# A nanobody on the edge of a Burkholderia glutaredoxin

The surface this nanobody covered had three parts: a helix, a short loop, and the beta strand running out of that loop. It belonged to a glutaredoxin family protein from Burkholderia.

The target: MAFTLYGRGWCHLCDEMQVALAPVAAEFHLPVTVIDIDTDPALVERYDEDVPVLLLDGVEMCRHRFDEGAVRTALSRRPAGSGA

The starting nanobody: QVQLQESGGGLVQAGGSLRLSCAASGTGFRIDGGGWYRQAPGKERELVASINGDGGTKYADSVKGRFTISRDNAKNTVYLQMNSLKPEDTAVYYCAVEHILSGRGRYYTIYWGQGTQVTVSS

Predicted complex (target, then binder):
């Protein structure tokens, strides 16, 4: 499991989302991959005015503001034994 | 499978010093950059210091001249040297470590530590 955070430079909301995500990511020992959408024209086309966008294993959790409830609900549906 | 070992916290008297360490081990995660954040009871987490992949540093105004962030690539560790500590520095300190994937630091993975308590008595 890993988080992906699509954002860009000069983005206050992106910074706020990363800070808000940090305690949850630490609690679950999950990495966060941060991607500046301006590095890829396809990402700009997809997310331009919508950043920040937070995904868990490719599934969108929230946009603009961190939604802890949605993230914790998704994490509860991924029990450690599911890979057995 | 990155394991972060945070250490160096504890109780110290005002004017004293502590050195926080955050070492990454396990699956070959290489630290390129990182930082330290802190959170006092009832307050939001705030940036204290960061070091990027090129060695550039950034500090909160409240700690400039007193705190120094550094990195030891051979030990895969980020350090925060805290001098001239004040009671206002009391908080849980969280390390964050980064591995740059591409884009001159615009595409990276970050891993967050669990935190270590620093208490500065007057």
């Amino acid at each position: 499991m890993a988080f992906t955070l699509y954002g860009r430079g000069w983005c206050h909301l992106c910074d706020e989302m990363q800070v808000a995500l940090a305690p949850v990511a630490a609690e679950f020992h999950l990495p966060v991959t941060v991607i500046d959408i301006d590095t890829d024209p396809a990402l700009v086309e997809r997310y331009d005015e919508d950043v920040p966008v937070l995904l868990l294993d490719g599934v969108e959790m929230c946009r603009h503001r961190f939604d802890e409830g949605a993230v914790r609900t998704a994490l509860s549906r991924r029990p450690a034994g599911s890979g057995a | 499978q990155v394991q972060l070992q945070e250490s160096g916290g504890g109780l110290v008297q005002a004017g004293g010093s502590l050195r926080l360490s955050c070492a990454a081990s396990g699956t070959g995660f290489r630290i390129d950059g990182g930082g330290w954040y802190r959170q006092a009871p009832g307050k939001e987490r705030e940036l204290v210091a960061s070091i990027n992949g090129d060695g550039g540093t950034k500090y909160a105004d409240s700690v400039k001249g007193r705190f120094t962030i550094s990195r030891d690539n051979a030990k895969n560790t980020v350090y925060l040297q805290m001098n001239s500590l004040k009671p206002e520095d009391t908080a849980v300190y969280y390390c964050a470590v980064e591995h740059i994937l591409s884009g001159r630091g615009r595409y990276y993975t970050i891993y967050w530590g669990q935190g270590t308590q620093v208490t500065v008595s007057s």

Every structure and outcome described here came from computation, and none was measured. Residues are numbered sequentially along each chain, without an antibody numbering scheme.

The binder's CDR3 loop lay along the target's strand from Val32 to Asp36, paired with it through backbone hydrogen bonds. The binder's framework rested on the target's helix at Ala22, Pro23 and Ala26, and reached His29 in the loop. At each step, a script made changes to the best design so far, which we will call the template.

## Y108S, T109V and Y111G

We began in CDR3. Tyr108 lay against the target's Val34, paired with its backbone and hydrogen-bonded to Gln18. Thr109 hydrogen-bonded to the target's Thr33, and Tyr111 rested on its Pro31. The variant was predicted to bind far more weakly, and could not be placed reliably. Losing two rings and a threonine hydroxyl together left no single culprit.

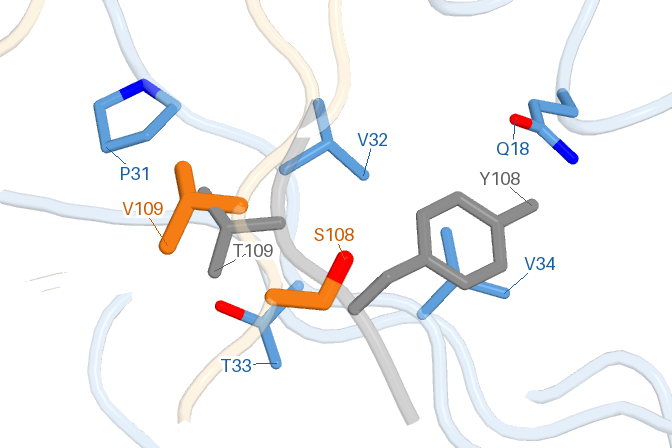
Y108S and T109V overlaid on the template's pose near Gln18, Thr33 and Val34, with old side chains gray, new ones orange and target residues blue. In every panel, a dashed line is a polar contact in that particular model; the discussion ignores those that don't recur across predictions.

## Y107L, Y108F and I110F

The binder's Tyr107 covered the target's Thr33 and Ile35, while Tyr108 and Ile110 paired with its Val34 and Val32. Predicted binding was much weaker, with no dependable pose. All the replacements were hydrophobic, so greasiness alone apparently did not suffice.

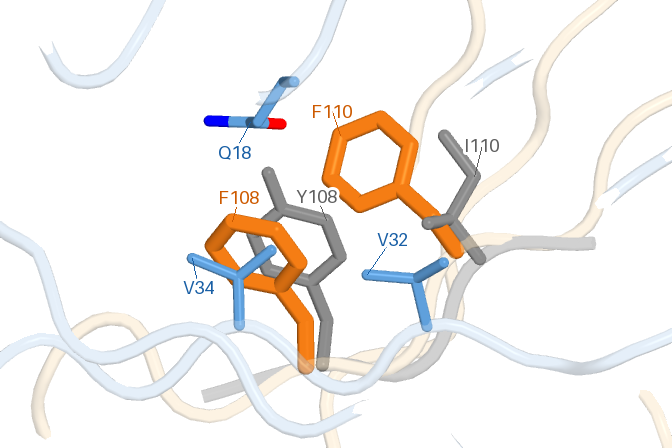
I110F and Y108F beside the target's Gln18, Val32 and Val34.

## Y107M

This step changed only Tyr107, the ring over the target's Thr33 and Ile35. The design was predicted to bind more tightly and became the template. Methionine kept the Ile35 contact and gave up Thr33. A flexible, nonpolar chain may have fitted against isoleucine more comfortably than a rigid ring.

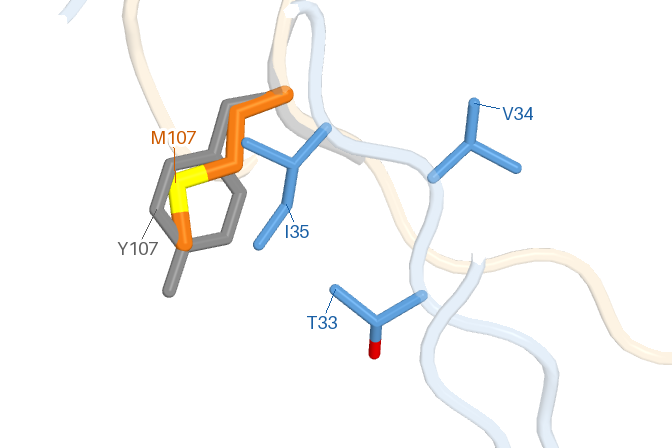
Y107M with the target's Thr33, Val34 and Ile35.

## Y111F

In the new template, Tyr111 leaned on the target's Leu30 and Pro31. Removing its hydroxyl left predicted binding about the same, and the template stayed. Phenylalanine touched both residues and His29 too, suggesting that the ring did the work here.

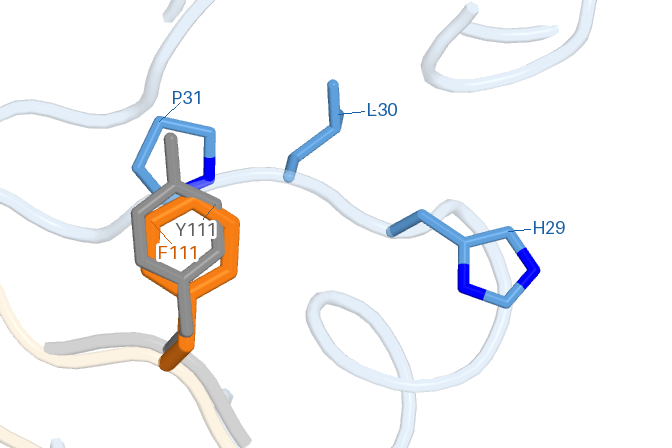
Y111F beside the target's His29, Leu30 and Pro31.

## L101I, R106I and Y108L

The binder's Leu101 only grazed the target's Thr33. Arg106 paired with the backbone of Asp36, formed a salt bridge to its side chain and touched Thr39, while Tyr108 lay on Val34. This combination was predicted to bind far more weakly and found no convincing placement. Isoleucine cannot form a salt bridge, though the missing tyrosine could equally have been responsible.

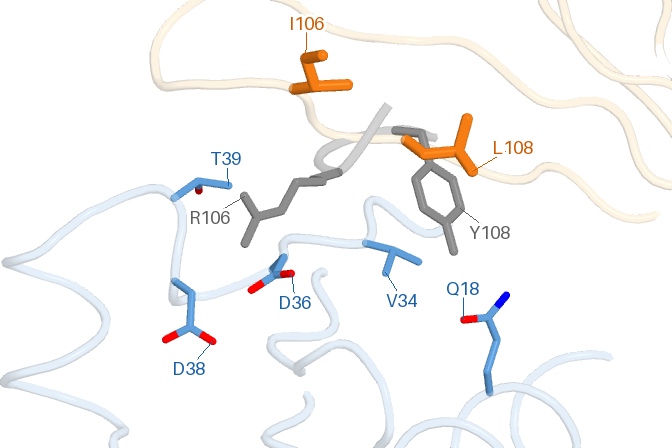
R106I and Y108L overlaid on the template's pose near the target's Val34, Asp36 and Thr39.

## K58N, H99Q and M107T

Neither Lys58 in CDR2 nor His99 in CDR3 made lasting contact with the target, whereas Met107 sat against its Ile35. The variant was predicted to bind more weakly. Positions 58 and 99 remained out of contact, and Thr107 merely brushed the target's Val34, Ile35, Asp36 and Thr39. A short, polar side chain probably covered Ile35 poorly, although that change was not tested alone.

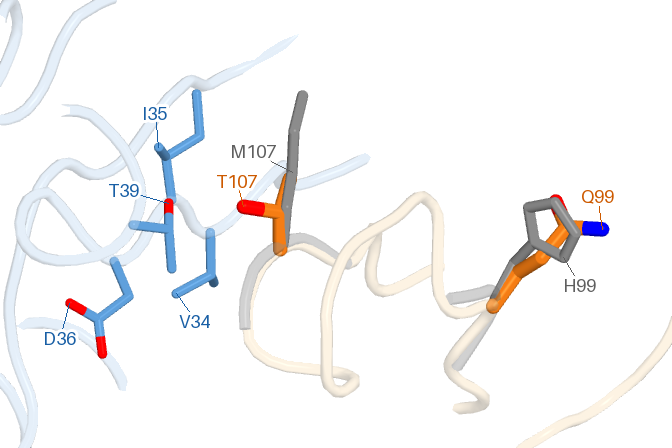
M107T and H99Q, with the target's Val34, Ile35, Asp36 and Thr39.

## R106K, Y108E and I110A

Arg106, Tyr108 and Ile110 were the binder's backbone partners for the target's Asp36, Val34 and Val32. Replacing them gave much weaker predicted binding and no trustworthy pose. Lysine preserved the positive charge, but glutamate beside a valine, or the shrinkage to alanine, may have unsettled the pairing.

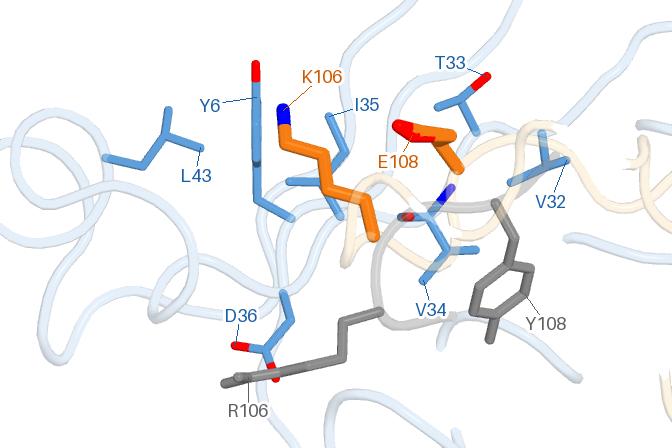
R106K and Y108E overlaid on the template's pose along the target's strand from Val32 to Asp36.

## L101R, T109S and Y111I

Leu101 skimmed the target's Thr33, Thr109 hydrogen-bonded to it, and Tyr111 covered Leu30 and Pro31. The result was predicted to bind far more weakly, with its position unresolved. Serine keeps a hydroxyl but favors strands less than threonine does. That, the lost ring or the added charge could have mattered.

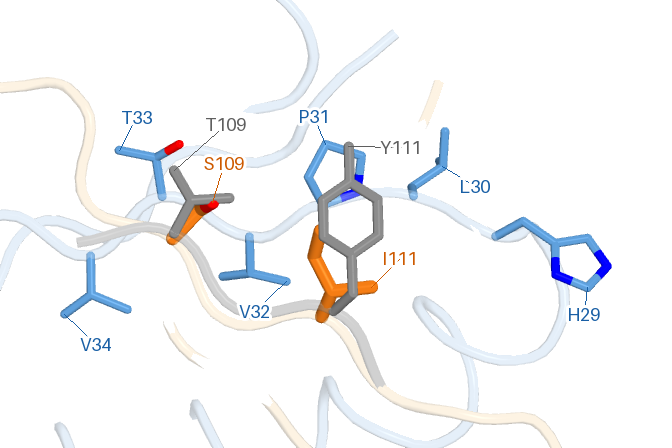
T109S and Y111I overlaid on the template's pose near the target's Leu30, Pro31 and Thr33.

## Y108Q

Here the only change was at Tyr108, which lay over the target's Val34 and paired with its backbone. The design was predicted to bind far more weakly and lost any well-defined pose. Glutamine can make the same backbone bonds, so the tyrosine side chain itself seemed essential, perhaps as a broad cover for Val34. Its loss might also explain the earlier setbacks involving this position.

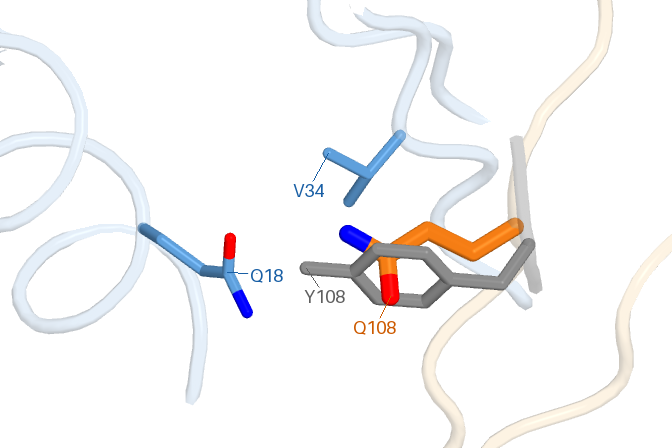
Y108Q overlaid on the template's pose beside the target's Gln18 and Val34.

## L101H, Y108V and T109F

Leu101 and Thr109 met the target's Thr33, by a light touch and a hydrogen bond respectively, and Tyr108 covered Val34. Predicted binding fell steeply, and no reliable arrangement emerged. Valine suits strands but cannot match tyrosine's reach, and phenylalanine has no hydroxyl to offer Thr33.

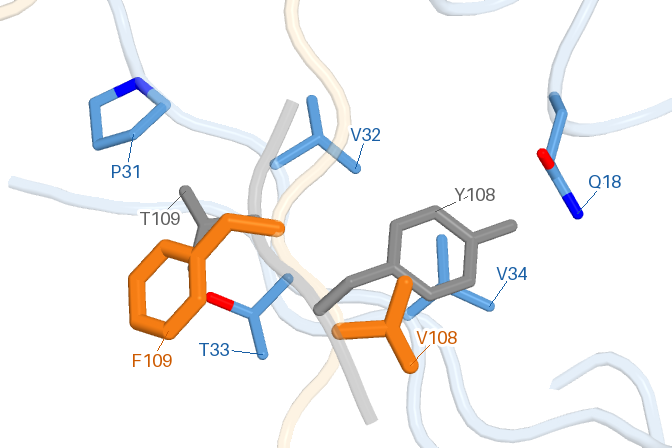
Y108V and T109F near the target's Gln18, Thr33 and Val34.

## M107Q, T109M and Y111G

Met107, Thr109 and Tyr111 faced the target's Ile35, Thr33 and Leu30–Pro31 loop, in that order. This variant was predicted to bind much more weakly and could not be positioned with confidence. Tyr108 was still present, so it evidently needed support from its neighbors.

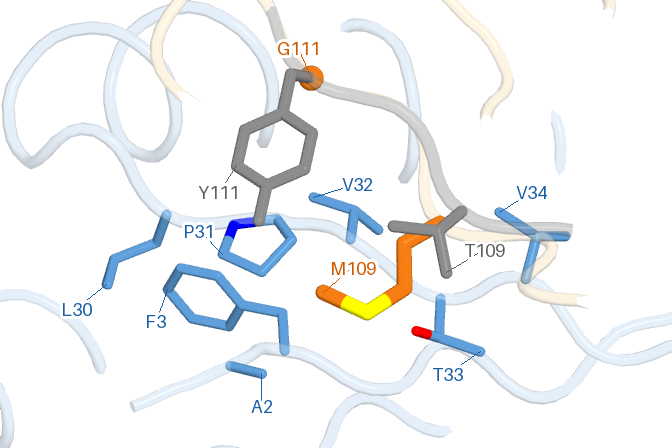
T109M and Y111G overlaid on the template's pose near the target's Leu30, Pro31 and Thr33.

## M107I, I110Q and Y111F

Met107 touched the target's Ile35, Ile110 paired with the backbone of Val32, and Tyr111 rested on Leu30 and Pro31. Together the changes were predicted to tighten binding, and all three entered the template.

Ile107 reached the target's Thr39 as well as Ile35. Gln110 kept the backbone pairing and added a hydrogen bond to Gln18 on the target's helix, while Phe111 preserved the loop contacts. Since Y111F alone had been neutral, the gain probably came from the strand-favoring isoleucine, the new amide, or both.

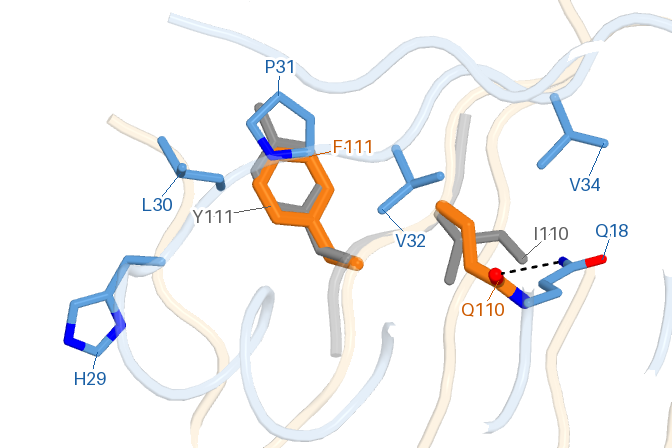
I110Q and Y111F with the target's Gln18, Leu30, Pro31 and Val32.

## L101I, I107P and F111A

Leu101 was at the fringe of the target's Thr33, Ile107 lay on Ile35 and Thr39, and Phe111 covered Leu30 and Pro31. The variant was predicted to bind far more weakly, without a credible pose. Proline may have distorted the binder's strand, and alanine would have left the target's loop largely uncovered.

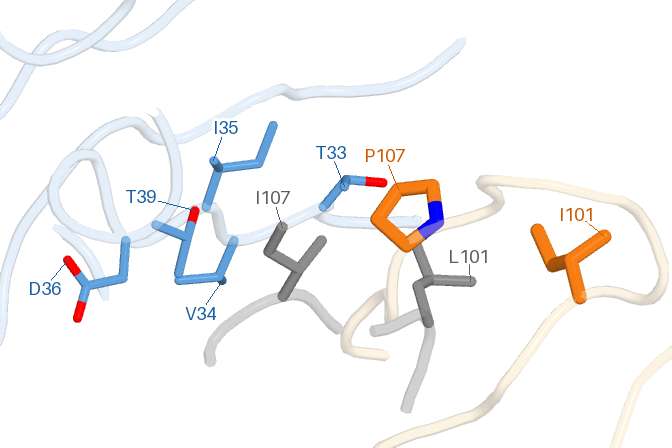
I107P and L101I overlaid on the template's pose near the target's Thr33, Ile35 and Thr39.

## I31V, D54G and H99Q

Ile31 in CDR1, Asp54 in CDR2 and His99 in CDR3 all lacked a consistent contact with the target. This design was predicted to bind more tightly and took over as the template. The new residues made no steady contact either, but the binder's framework Tyr37 now met the target's Val19. A subtle shift in loop shape was possible, though the contacts did not explain how these changes helped.

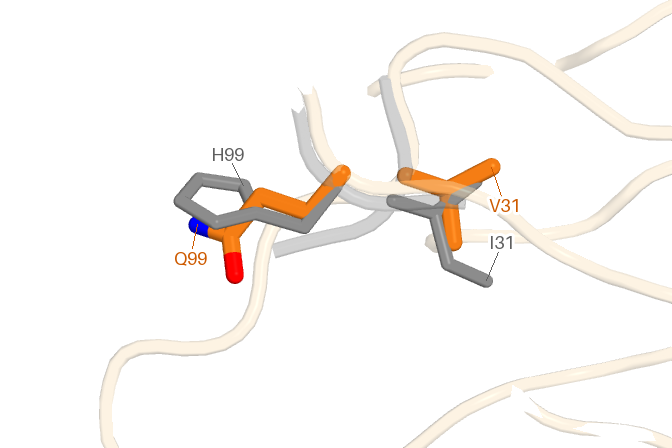
I31V and H99Q, with no target residue close enough to be drawn.

## L101Y, I107Y and Y108R

Leu101 lightly touched the target's Thr33, and Ile107 contacted Ile35 and Thr39. Tyr108 lay on Val34 and, in this template, hydrogen-bonded to Gln18. Much weaker binding was predicted, with no settled placement. Tyrosine at 107 had been tolerated at the start, which cast more suspicion on the charged replacement for Tyr108, without clearing L101Y.

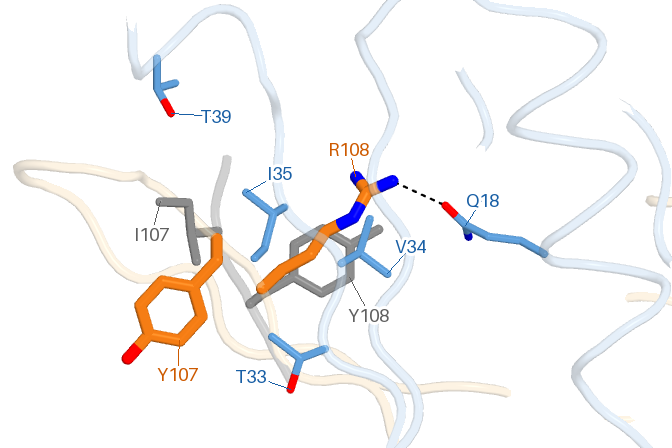
Y108R and I107Y near the target's Gln18, Val34 and Ile35.

## I107T, Q110I and F111Y

Ile107 lay against the target's Ile35 and Thr39, Gln110 bonded to Gln18 and the Val32 backbone, and Phe111 sat on Pro31. The variant was predicted to bind more weakly, so the template stood.

Thr107 again made only glancing contacts. Ile110 paired with and leaned on Val32 but lost the bond to Gln18, and Tyr111 touched Leu30 and Pro31. The binder's Tyr37 also let go of Val19. Positions 107 and 110 were the likelier causes, given the earlier neutral swap at 111.

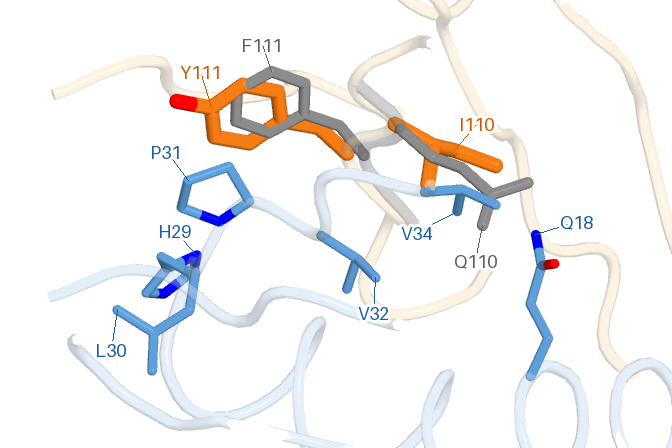
Q110I and F111Y with the target's Gln18, Leu30, Pro31 and Val32.

## What this surface asked for

The best design overall carried I31V, D54G, H99Q, Y107I, I110Q and Y111F. It was predicted to bind far more tightly than the starting nanobody, with moderate confidence in the modelled interface.

Its sequence: QVQLQESGGGLVQAGGSLRLSCAASGTGFRVDGGGWYRQAPGKERELVASINGGGGTKYADSVKGRFTISRDNAKNTVYLQMNSLKPEDTAVYYCAVEQILSGRGRIYTQFWGQGTQVTVSS

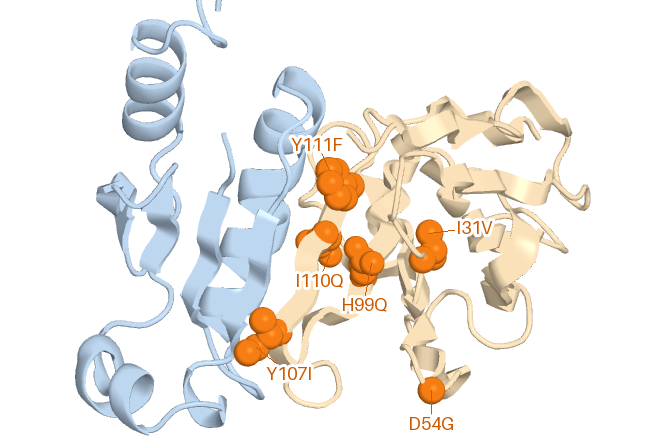
The final complex, with the target pale blue, the binder pale orange and side chains that differ from the start as orange spheres.

The predictions favored a CDR3 that extended the target's sheet, with binder positions 106, 108 and 110 pairing with Asp36, Val34 and Val32. Tyrosine at 108, covering Val34 and reaching Gln18, was the clearest requirement. Every variant lacking it fared far worse, although only glutamine was tested alone.

Around it, the favored design had a nonpolar isoleucine at 107 against Ile35, glutamine at 110 for Gln18, and an aromatic ring at 111 on Pro31. It kept Arg106 for the salt bridge to Asp36 and Thr109 for the hydrogen bond to Thr33, though neither was changed in isolation. The binder's framework Tyr37, Arg45, Trp112 and Gln114 covered the target's helix from Val19 to Ala26.

The predictions argued most directly against replacing Tyr108. On the weaker evidence of combined changes, they also discouraged a polar residue or proline at 107, replacing Arg106 or Thr109, and giving up the ring at 111.